Mutating an antibody Fv against a bacterial phospholipase

The target was the PI-PLC X-box domain of Bacillus thuringiensis 1-phosphatidylinositol phosphodiesterase: NIPLARISIPGTHDSGTFKLQNPIKQVWGMTQEYDFRYQMDHGARIFDIRGRLTDDNTIVLHHGPLYLYVTLHEFINEAKQFLKDNPSETIIMSLKKEYEDMKGAEGSFSSTFEKNYFVDPIFLKTEGNIKLGDARGKIVLLKR

The starting binder was an antibody Fv: VH: QVQLQESGPGLVKPSQTLSLTCSFSGFSLNNEVIRVGWIRQPSGKGLEWLAYIDHKDKKSYNPSLKSRLTISKDTSKNQVSLKITSVTAADTAVYFCARKSPDFLFYWGQGTLVTVSS VL: DIQMTQSTSSLSASVGDRVTITCRASQRIYDILAWYQQKPGKAVKLLIYYASILRSGVPSRFSGSGSGTDYTLTISSLQQEDFATYFCQQGDYYSSTFGQGTKLEIK

Structure prediction before any mutation:
């Protein structure tokens, strides 16, 4: 197995921005170029996911103070569907806290992610030296 | 602590306008993740969403009732209001205020009964 | 329009029983689904969101499962305080579509 970190993988910056719009922009932005699944189908494998912790123990996608109208659940679901259709592929998720927690949030961004999202078996749980074979069909978390 | 409290007229005559106010505390309507709105429940029946509003006055209405609904807010008072015009007996229900974030209703008021009596 | 169907309107069970309440969506909803508990005279309480995430403070005897169009709420060991009506809801930023509700009666 080849360590995953040595493989050149195309990615997208600000991966959630394509869903930020009113209905007119949504029709315009409903081209495949702005969709997570469209990006995966066209070779993107590393996604820069920026989130905000709500006071209801959810993570929603943000660009600075701006909510992007897409949730972490949606990204994970799109990746799961892609990996089901393409079981030899890997998705790398670079997750970063983008904006201040909503007032009243219990716990932290990282503890909420661990408890409510990382428990999904789609995430590779192996730490340390990751082999490509272990990552196939999985989402690999890139620490930031 | 997040709390929401409905107030309304109790009794409304047919063809009149029903006005409801939701007063909330423990949060401010200050970002697009959060919406506040209204759900109703006729006696012995299910729940029906009516309308939601966010801090920038973006509104959504249940399409089956949209022509009769107006939602508004007063951010300085932490209040959201709903008007329903031309009421009939079918509008008799318990009316709930709730906070939505972003897909689900994490906080609800106790509800207030409104009876439309001819 | 997505329709949410809870085919059972009323269900009777005893303390200690395992209870399952079902909810079906008219089309795929990608696990964007919540379960709510309603008791007379009390505010409605969200129990589970995104089909399977248990809300903080909700007893661990409650769980959610399912995918696609078919979802279930399970109470593993029914307690007297669980007498209530349970609703599923398809989640969405703009709207909320509820199932008809299932009234759970404890005998």
């Amino acid at each position: 197995n080849i360590p995953l970190a040595r493989i050149s993988i195309p990615g997208t910056h600000d991966s959630g921005t394509f869903k930020l719009q009113n209905p007119i922009k949504q029709v315009w932005g409903m081209t495949q170029e702005y969709d997570f699944r469209y990006q995966m189908d066209h070779g993107a494998r590393i996604f820069d996911i920026r989130g905000r912790l709500t006071d209801d123990n959810t993570i929603v996608l943000h660009h600075g103070p701006l909510y992007l109208y897409v949730t972490l659940h949606e990204f994970i679901n799109e990746a799961k569907q892609f990996l089901k259709d393409n079981p030899s592929e890997t998705i790398i998720m670079s997750l970063k806290k983008e904006y201040e927690d909503m007032k009243g949030a219990e716990g932290s961004f990282s503890s909420t992610f661990e408890k409510n999202y990382f428990v999904d078996p789609i995430f590779l749980k192996t730490e340390g030296n990751i082999k490509l074979g272990d990552a196939r069909g999985k989402i690999v978390l890139l620490k930031r | 602590q997040v709390q929401l409290q409905e107030s309304g007229p109790g009794l409304v005559k047919p063809s009149q306008t029903l006005s409801l106010t939701c007063s909330f505390s423990g949060f401010s309507l200050n970002n697009e993740v959060i919406r506040v709105g209204w759900i109703r429940q006729p006696s012995g029946k299910g729940l029906e969403w009516l309308a939601y509003i966010d801090h920038k006055d973006k509104k959504s209405y249940n399409p089956s009732l949209k022509s009769r609904l107006t939602i508004s807010k007063d951010t300085s008072k932490n209040q959201v209001s709903l008007k329903i015009t031309s009421v009939t007996a079918a509008d008799t229900a318990v009316y709930f205020c709730a906070r939505k974030s972003p897909d689900f209703l994490f906080y609800w008021g106790q509800g207030t009964l409104v009876t439309v009596s001819s | 329009d997505i329709q949410m169907t809870q085919s059972t309107s009323s269900l009777s069970a005893s303390v200690g029983d395992r209870v399952t309440i079902t909810c079906r969506a008219s089309q795929r909803i990608y696990d964007i689904l919540a379960w709510y508990q309603q008791k007379p005279g009390k505010a409605v309480k969200l129990l589970i969101y995104y089909a399977s995430i248990l809300r903080s403070g909700v007893p661990s005897r409650f769980s959610g499962s399912g995918s696609g169009t078919d979802y279930t709420l399970t109470i593993s060991s029914l307690q007297q305080e669980d007498f209530a009506t349970y609703f599923c809801q398809q989640g969405d930023y703009y709207s909320s579509t509820f199932g008809q509700g299932t009234k759970l009666e404890i005998k």

At the site, the target's acidic loop residues Asp55 and Asp56 formed salt bridges with heavy-chain Arg99. Target Val60, Tyr67, Tyr69 and Met102 offered packing surfaces, mostly to the heavy chain, while the target helix bearing His73, Asn77 and Gln81 faced the light chain. Numbering is sequential along each chain and follows no antibody scheme. Nothing here was measured: all structures and binding outcomes were computed.

1. After heavy-chain K58V + light-chain I53H, the binder was predicted to bind about as before. In CDR-H2, valine could not keep the lysine's hydrogen bond to target Tyr69. In CDR-L2, histidine preserved the packing against target Asn116 and added a hydrogen bond to its backbone. Heavy-chain Ser101 also lost its bond to target Asp56. Gains and losses may have cancelled, and the starting design remained the running best.

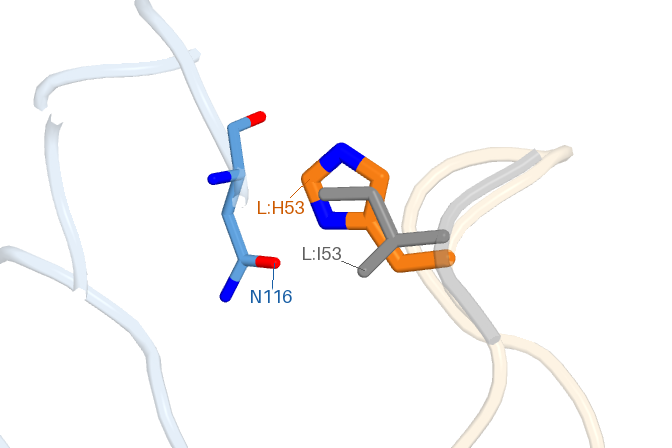
Light-chain I53H beside target Asn116, with the old side chain in gray, the new one in orange and the target in blue. Here and below, any dashes link polar atoms that lie close in one sampled model; only those that persist from model to model count as bonds in the text.

2. What heavy-chain I34T + heavy-chain F106H + light-chain D31N produced was weaker predicted binding. The smaller, more polar threonine in CDR-H1 gave up isoleucine's packing on target Met102. The histidine lay against target Asp56 as phenylalanine had, and light-chain residue 31 stayed peripheral. Lost hydrophobic contact was a plausible cause, though no mutation was tested alone. None was kept.

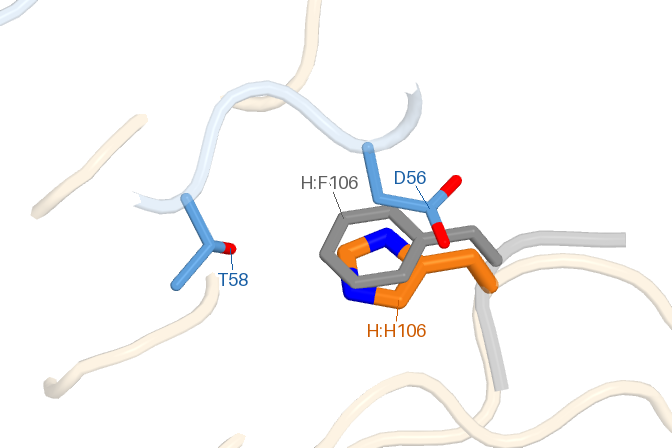
Heavy-chain F106H with target Asp56 and Thr58.

3. The set heavy-chain K58E + heavy-chain F106Y + light-chain D31N was predicted to underperform the running best by a wide margin and was dropped. No reliable complex emerged, so the new contacts were unknown. The mutations reversed the charge of the lysine bonded to target Tyr69 and added a hydroxyl to the ring beside target Asp56, but the blame could not be assigned.

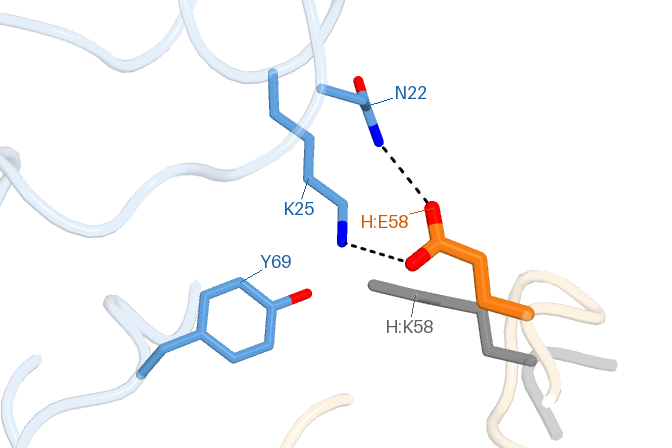
Heavy-chain K58E with target Asn22, Lys25 and Tyr69.

4. Introducing heavy-chain N31Q + heavy-chain F106H + light-chain D92S left predicted binding about the same. In CDR-H1, asparagine had only grazed target Arg52 and Met102; glutamine, one methylene longer, hydrogen-bonded to the first and packed on the second. The histidine stayed against target Asp56, and light-chain residue 92 made no lasting contact in either form. Light-chain Tyr49 lost its packing on target Thr58. The added contacts brought no net benefit, and the running best stood.

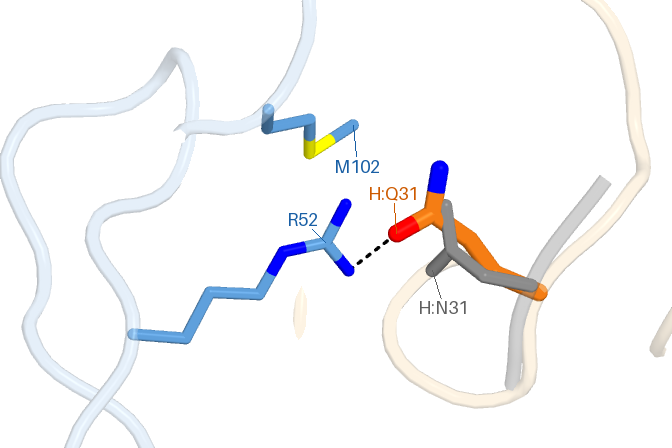
Heavy-chain N31Q with target Arg52 and Met102.

5. Grafting light-chain I32Y onto the running best improved its modelled grip on the target. This CDR-L1 isoleucine had scarcely reached target His73, whereas tyrosine packed against it. An aromatic ring offers histidine a longer, flatter partner, which probably explained the gain. The mutation was carried forward.

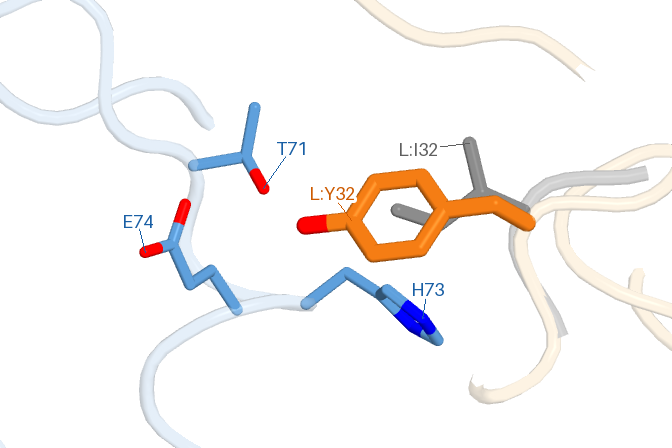
Light-chain I32Y with target Thr71, His73 and Glu74.

6. Light-chain Y50Q was predicted to make a far poorer binder than the running best. The CDR-L2 tyrosine had rested on target His73, and with glutamine the antibody could not be placed with confidence. In this setting the ring seemed to be an important support, and it was retained.

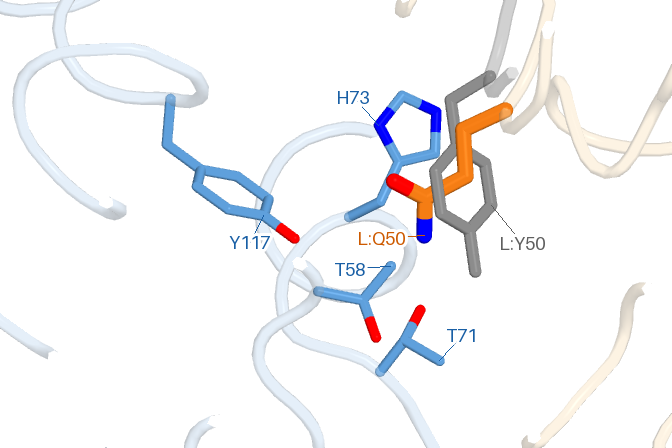
Light-chain Y50Q with target Thr58, Thr71, His73 and Tyr117.

7. After heavy-chain N31F + heavy-chain S101R, the binder was expected to bind much more loosely. The CDR-H3 serine had hydrogen-bonded to target Asp56, and the asparagine had sat at the edge of target Arg52 and Met102. Arginine might seem suited to an acidic loop, but both replacements added considerable bulk. Crowding was only a guess, since no dependable pose resulted. Neither was kept.

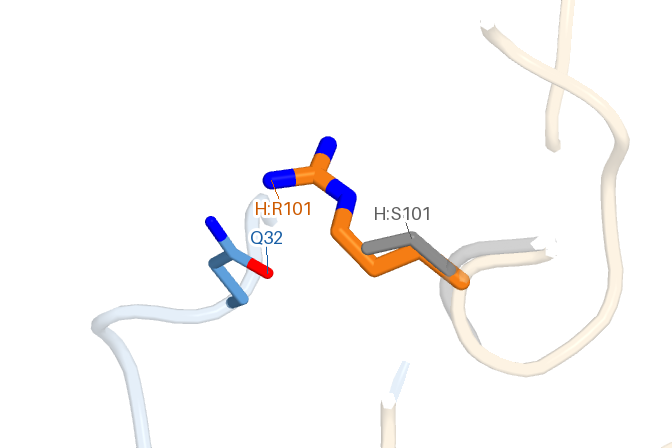
Heavy-chain S101R near target Gln32, with the old binder laid onto the new pose.

8. Heavy-chain D103H produced much weaker predicted binding and was discarded. The CDR-H3 aspartate had only brushed target Thr71, and histidine only brushed target Thr71 and Glu74, so local contacts explained little. Heavy-chain Pro102 gained packing on target Thr71, but heavy-chain Glu32 and Ile34 came off target Tyr69 and Met102, and light-chain Tyr30 lost its backbone hydrogen bond to target His73. The aspartate may have helped shape the loop.

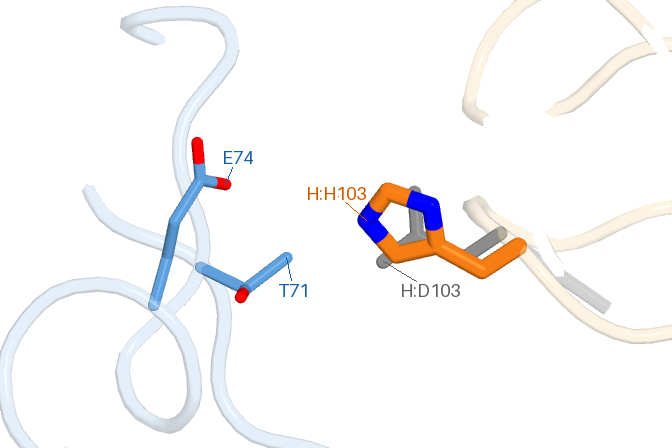
Heavy-chain D103H with target Thr71 and Glu74.

9. The pair heavy-chain N31Q + heavy-chain F106H was predicted to outperform the running best, and both were carried forward. Glutamine again turned glancing contacts into a hydrogen bond with target Arg52 and packing on target Met102. Histidine kept the contact with target Asp56, giving that carboxylate a more polar neighbour. Design 4 had included the same pair without benefit, but it carried light-chain D92S and lacked light-chain I32Y; either difference could have mattered.

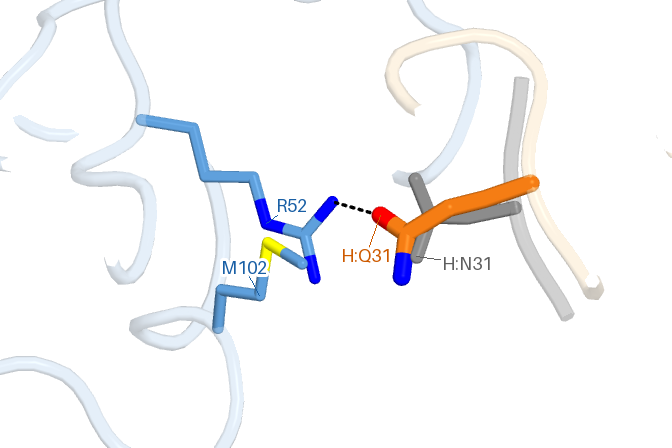
Heavy-chain N31Q beside target Arg52 and Met102.

10. Introducing light-chain D31G slightly lowered predicted binding. Aspartate and glycine alike made only marginal contact with target His73, while heavy-chain Glu32 and Pro102 gained packing on target Tyr67. These contacts did not explain the small decline, and the running best was unchanged.

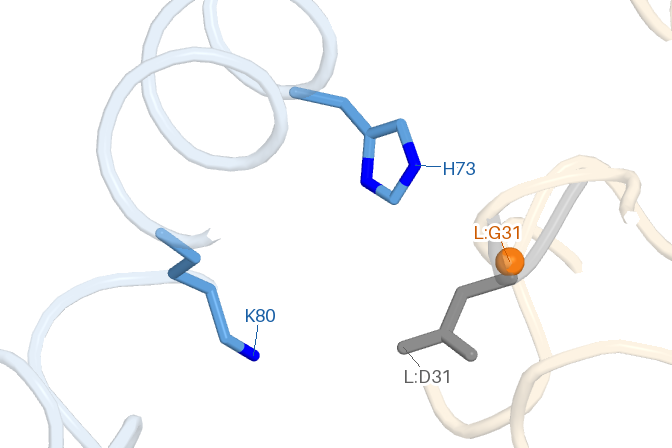
Light-chain D31G with target His73 and Lys80.

11. Grafting heavy-chain Q31N + heavy-chain D103N + light-chain Y93R onto the running best greatly loosened its modelled grip. The CDR-L3 arginine kept tyrosine's packing on target Tyr69, bonded to that residue's backbone and formed salt bridges with target Glu33 and Glu74. However, shortening heavy-chain residue 31 removed its hold on target Arg52 and Met102. Heavy-chain Ile34 also left target Met102, and light-chain Tyr30 left target Asn77 and Gln81. Heavy-chain residue 103 still only skimmed target Thr71. The new salt bridges apparently could not offset the other changes, and the set was dropped.

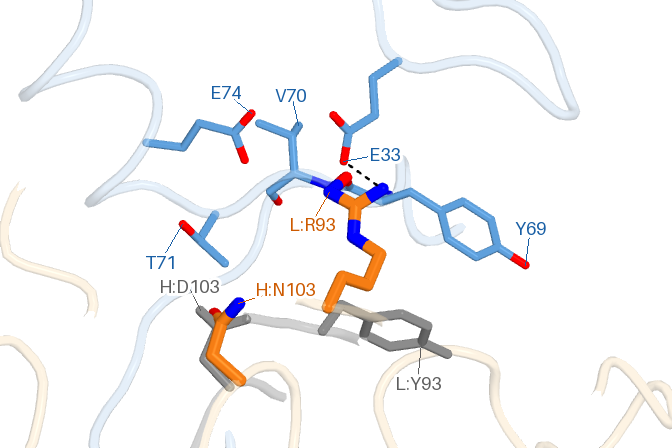
Light-chain Y93R + heavy-chain D103N with target Glu33, Tyr69, Thr71 and Glu74.

12. Heavy-chain R99T + light-chain D31N was predicted to give a far poorer binder than the running best, with no trustworthy pose. Short, neutral threonine could not replace the CDR-H3 arginine's salt bridges to target Asp55 and Asp56. That loss was the likelier cause, since the light-chain aspartate had hardly touched the target, although every design containing light-chain D31N had fared poorly. Neither mutation was kept.

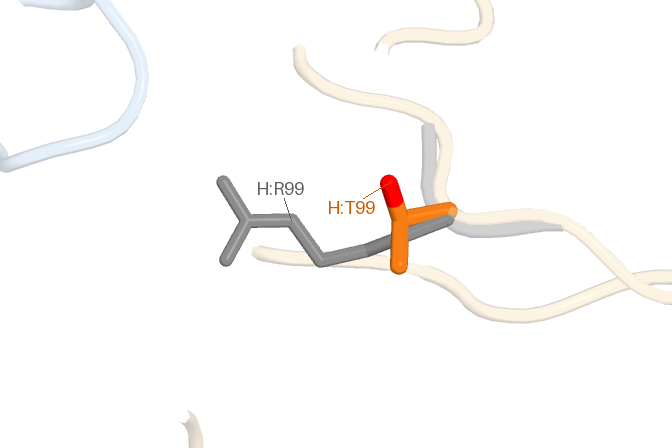
Heavy-chain R99T, with the old binder laid onto the new pose and no target residue close enough to draw.

13. After heavy-chain H106N + light-chain D31R + light-chain Y50S, the binder was predicted to bind more loosely. Unlike the aspartate before it, the arginine engaged the target closely, with a hydrogen bond to Thr71 and a salt bridge to Glu74. The serine still touched target His73, and the asparagine target Asp56. Yet heavy-chain Arg99 and Ser101 both lost their bonds to that aspartate, suggesting that gains at the helix came at the acidic loop's expense. The running best stood.

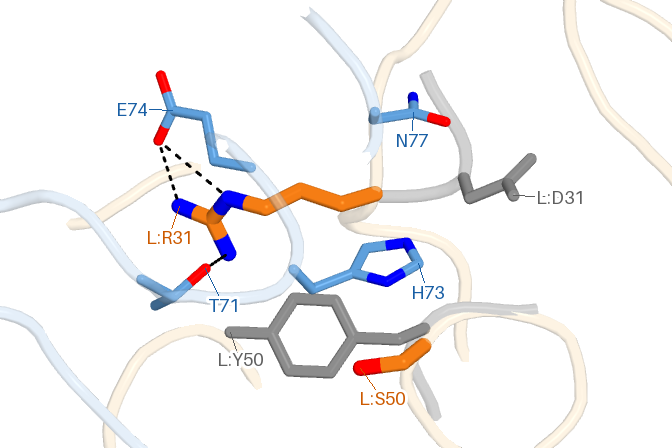
Light-chain D31R + light-chain Y50S with target Thr71, His73, Glu74 and Asn77, the old binder laid onto the new pose.

14. What light-chain Y50N produced was much weaker predicted binding. Asparagine still met target His73, though it offers less surface than tyrosine. Light-chain Tyr30 traded packing on target Asn77 for a backbone hydrogen bond, light-chain Tyr32 bonded to target Thr71, and heavy-chain Ile34 lost target Met102. The new hydrogen bonds seemingly did not repay the lost packing, and the mutation was set aside.

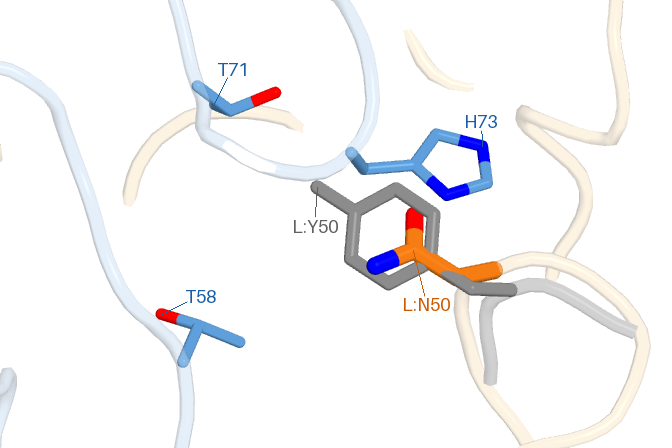
Light-chain Y50N with target Thr58, Thr71 and His73.

15. The set light-chain D31G + light-chain Y50Q + light-chain D92N was predicted to outperform the running best slightly, and replaced it. The pose shifted. Glycine made a backbone hydrogen bond to target His73, which aspartate had only grazed, and glutamine kept the packing there while bonding to target Tyr117. Light-chain residue 92 remained without steady contact, and heavy-chain Ser101 lost its bond to target Asp56. The first two mutations had each been unfavorable alone, the second on an earlier background. Perhaps a more flexible CDR-L1 and the removal of negative charge allowed a seating that suited glutamine.

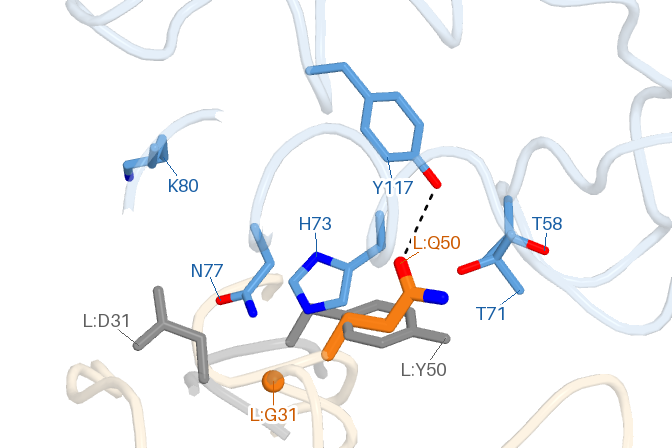
Light-chain Y50Q + light-chain D31G with target Thr58, Thr71, His73, Asn77, Lys80 and Tyr117.

16. Introducing heavy-chain V33L + heavy-chain P102Y sharply lowered predicted binding. Leucine added target Met102 to valine's contact with target Tyr67. Tyrosine kept target Val60 but exchanged proline's other target partners, Thr58 and Thr71, for Thr54 and Tyr67. The pose moved, and target Asp56 lost both its salt bridge to heavy-chain Arg99 and its packing with heavy-chain Phe104. The extra bulk may have levered CDR-H3 away from that residue. Neither mutation was kept.

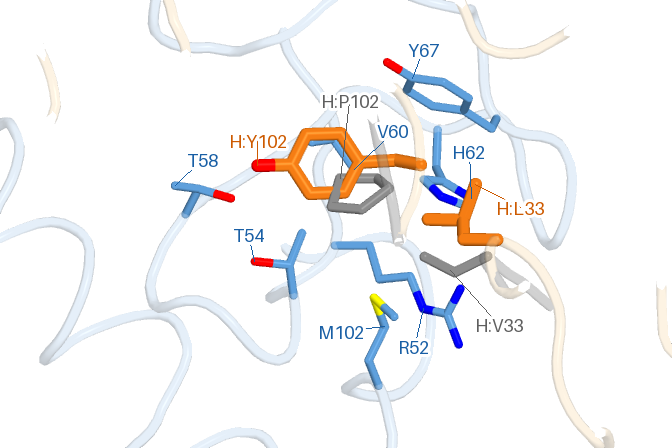
Heavy-chain V33L + heavy-chain P102Y with target Thr54, Thr58, Val60, Tyr67 and Met102, the old binder laid onto the new pose.

The overall best was design 15, which had a confidently modelled interface and was predicted to bind far better than the start. It carried heavy-chain N31Q + F106H and light-chain D31G + I32Y + Y50Q + D92N.

Its sequence was: VH: QVQLQESGPGLVKPSQTLSLTCSFSGFSLNQEVIRVGWIRQPSGKGLEWLAYIDHKDKKSYNPSLKSRLTISKDTSKNQVSLKITSVTAADTAVYFCARKSPDFLHYWGQGTLVTVSS VL: DIQMTQSTSSLSASVGDRVTITCRASQRIYGYLAWYQQKPGKAVKLLIYQASILRSGVPSRFSGSGSGTDYTLTISSLQQEDFATYFCQQGNYYSSTFGQGTKLEIK

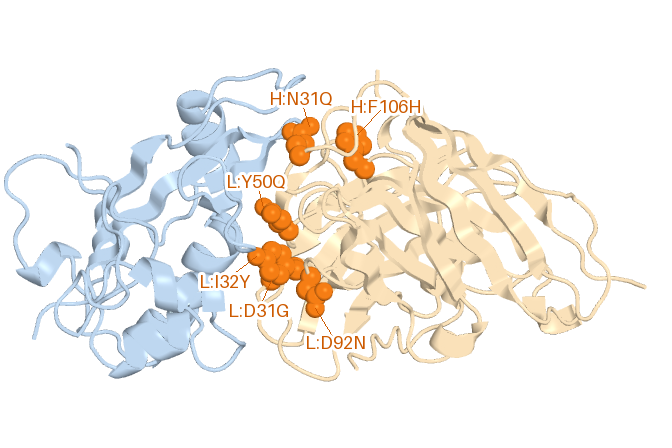
The whole final complex, with the target in pale blue, the binder in pale orange and the side chains that differ from the start as orange spheres.

On the heavy chain, the predictions favored a positive Arg99 against target Asp55 and Asp56, supported by the rings of Phe104 and His106, with a compact Pro102 on target Thr58, Val60 and Thr71. They also favored a hydrophobic heavy-chain Ile34 on target Met102 and, together with heavy-chain His106, a glutamine at heavy-chain position 31 long enough to reach target Arg52.

On the light chain, the clearest predicted gain came from an aromatic Tyr32 against target His73. In the final model, light-chain Arg28 paired with target Asp35 and Glu78, light-chain Tyr30 bonded to target Gln32 and Asp35, and light-chain Tyr93 covered target Tyr67 and Tyr69. Light-chain position 50 favored tyrosine, except when glutamine came with Gly31 and Asn92 on the same chain.

The predictions disfavored designs that enlarged heavy-chain residues 101 or 102, replaced heavy-chain Asp103 or broke the salt bridge to target Asp56, even when new contacts appeared elsewhere.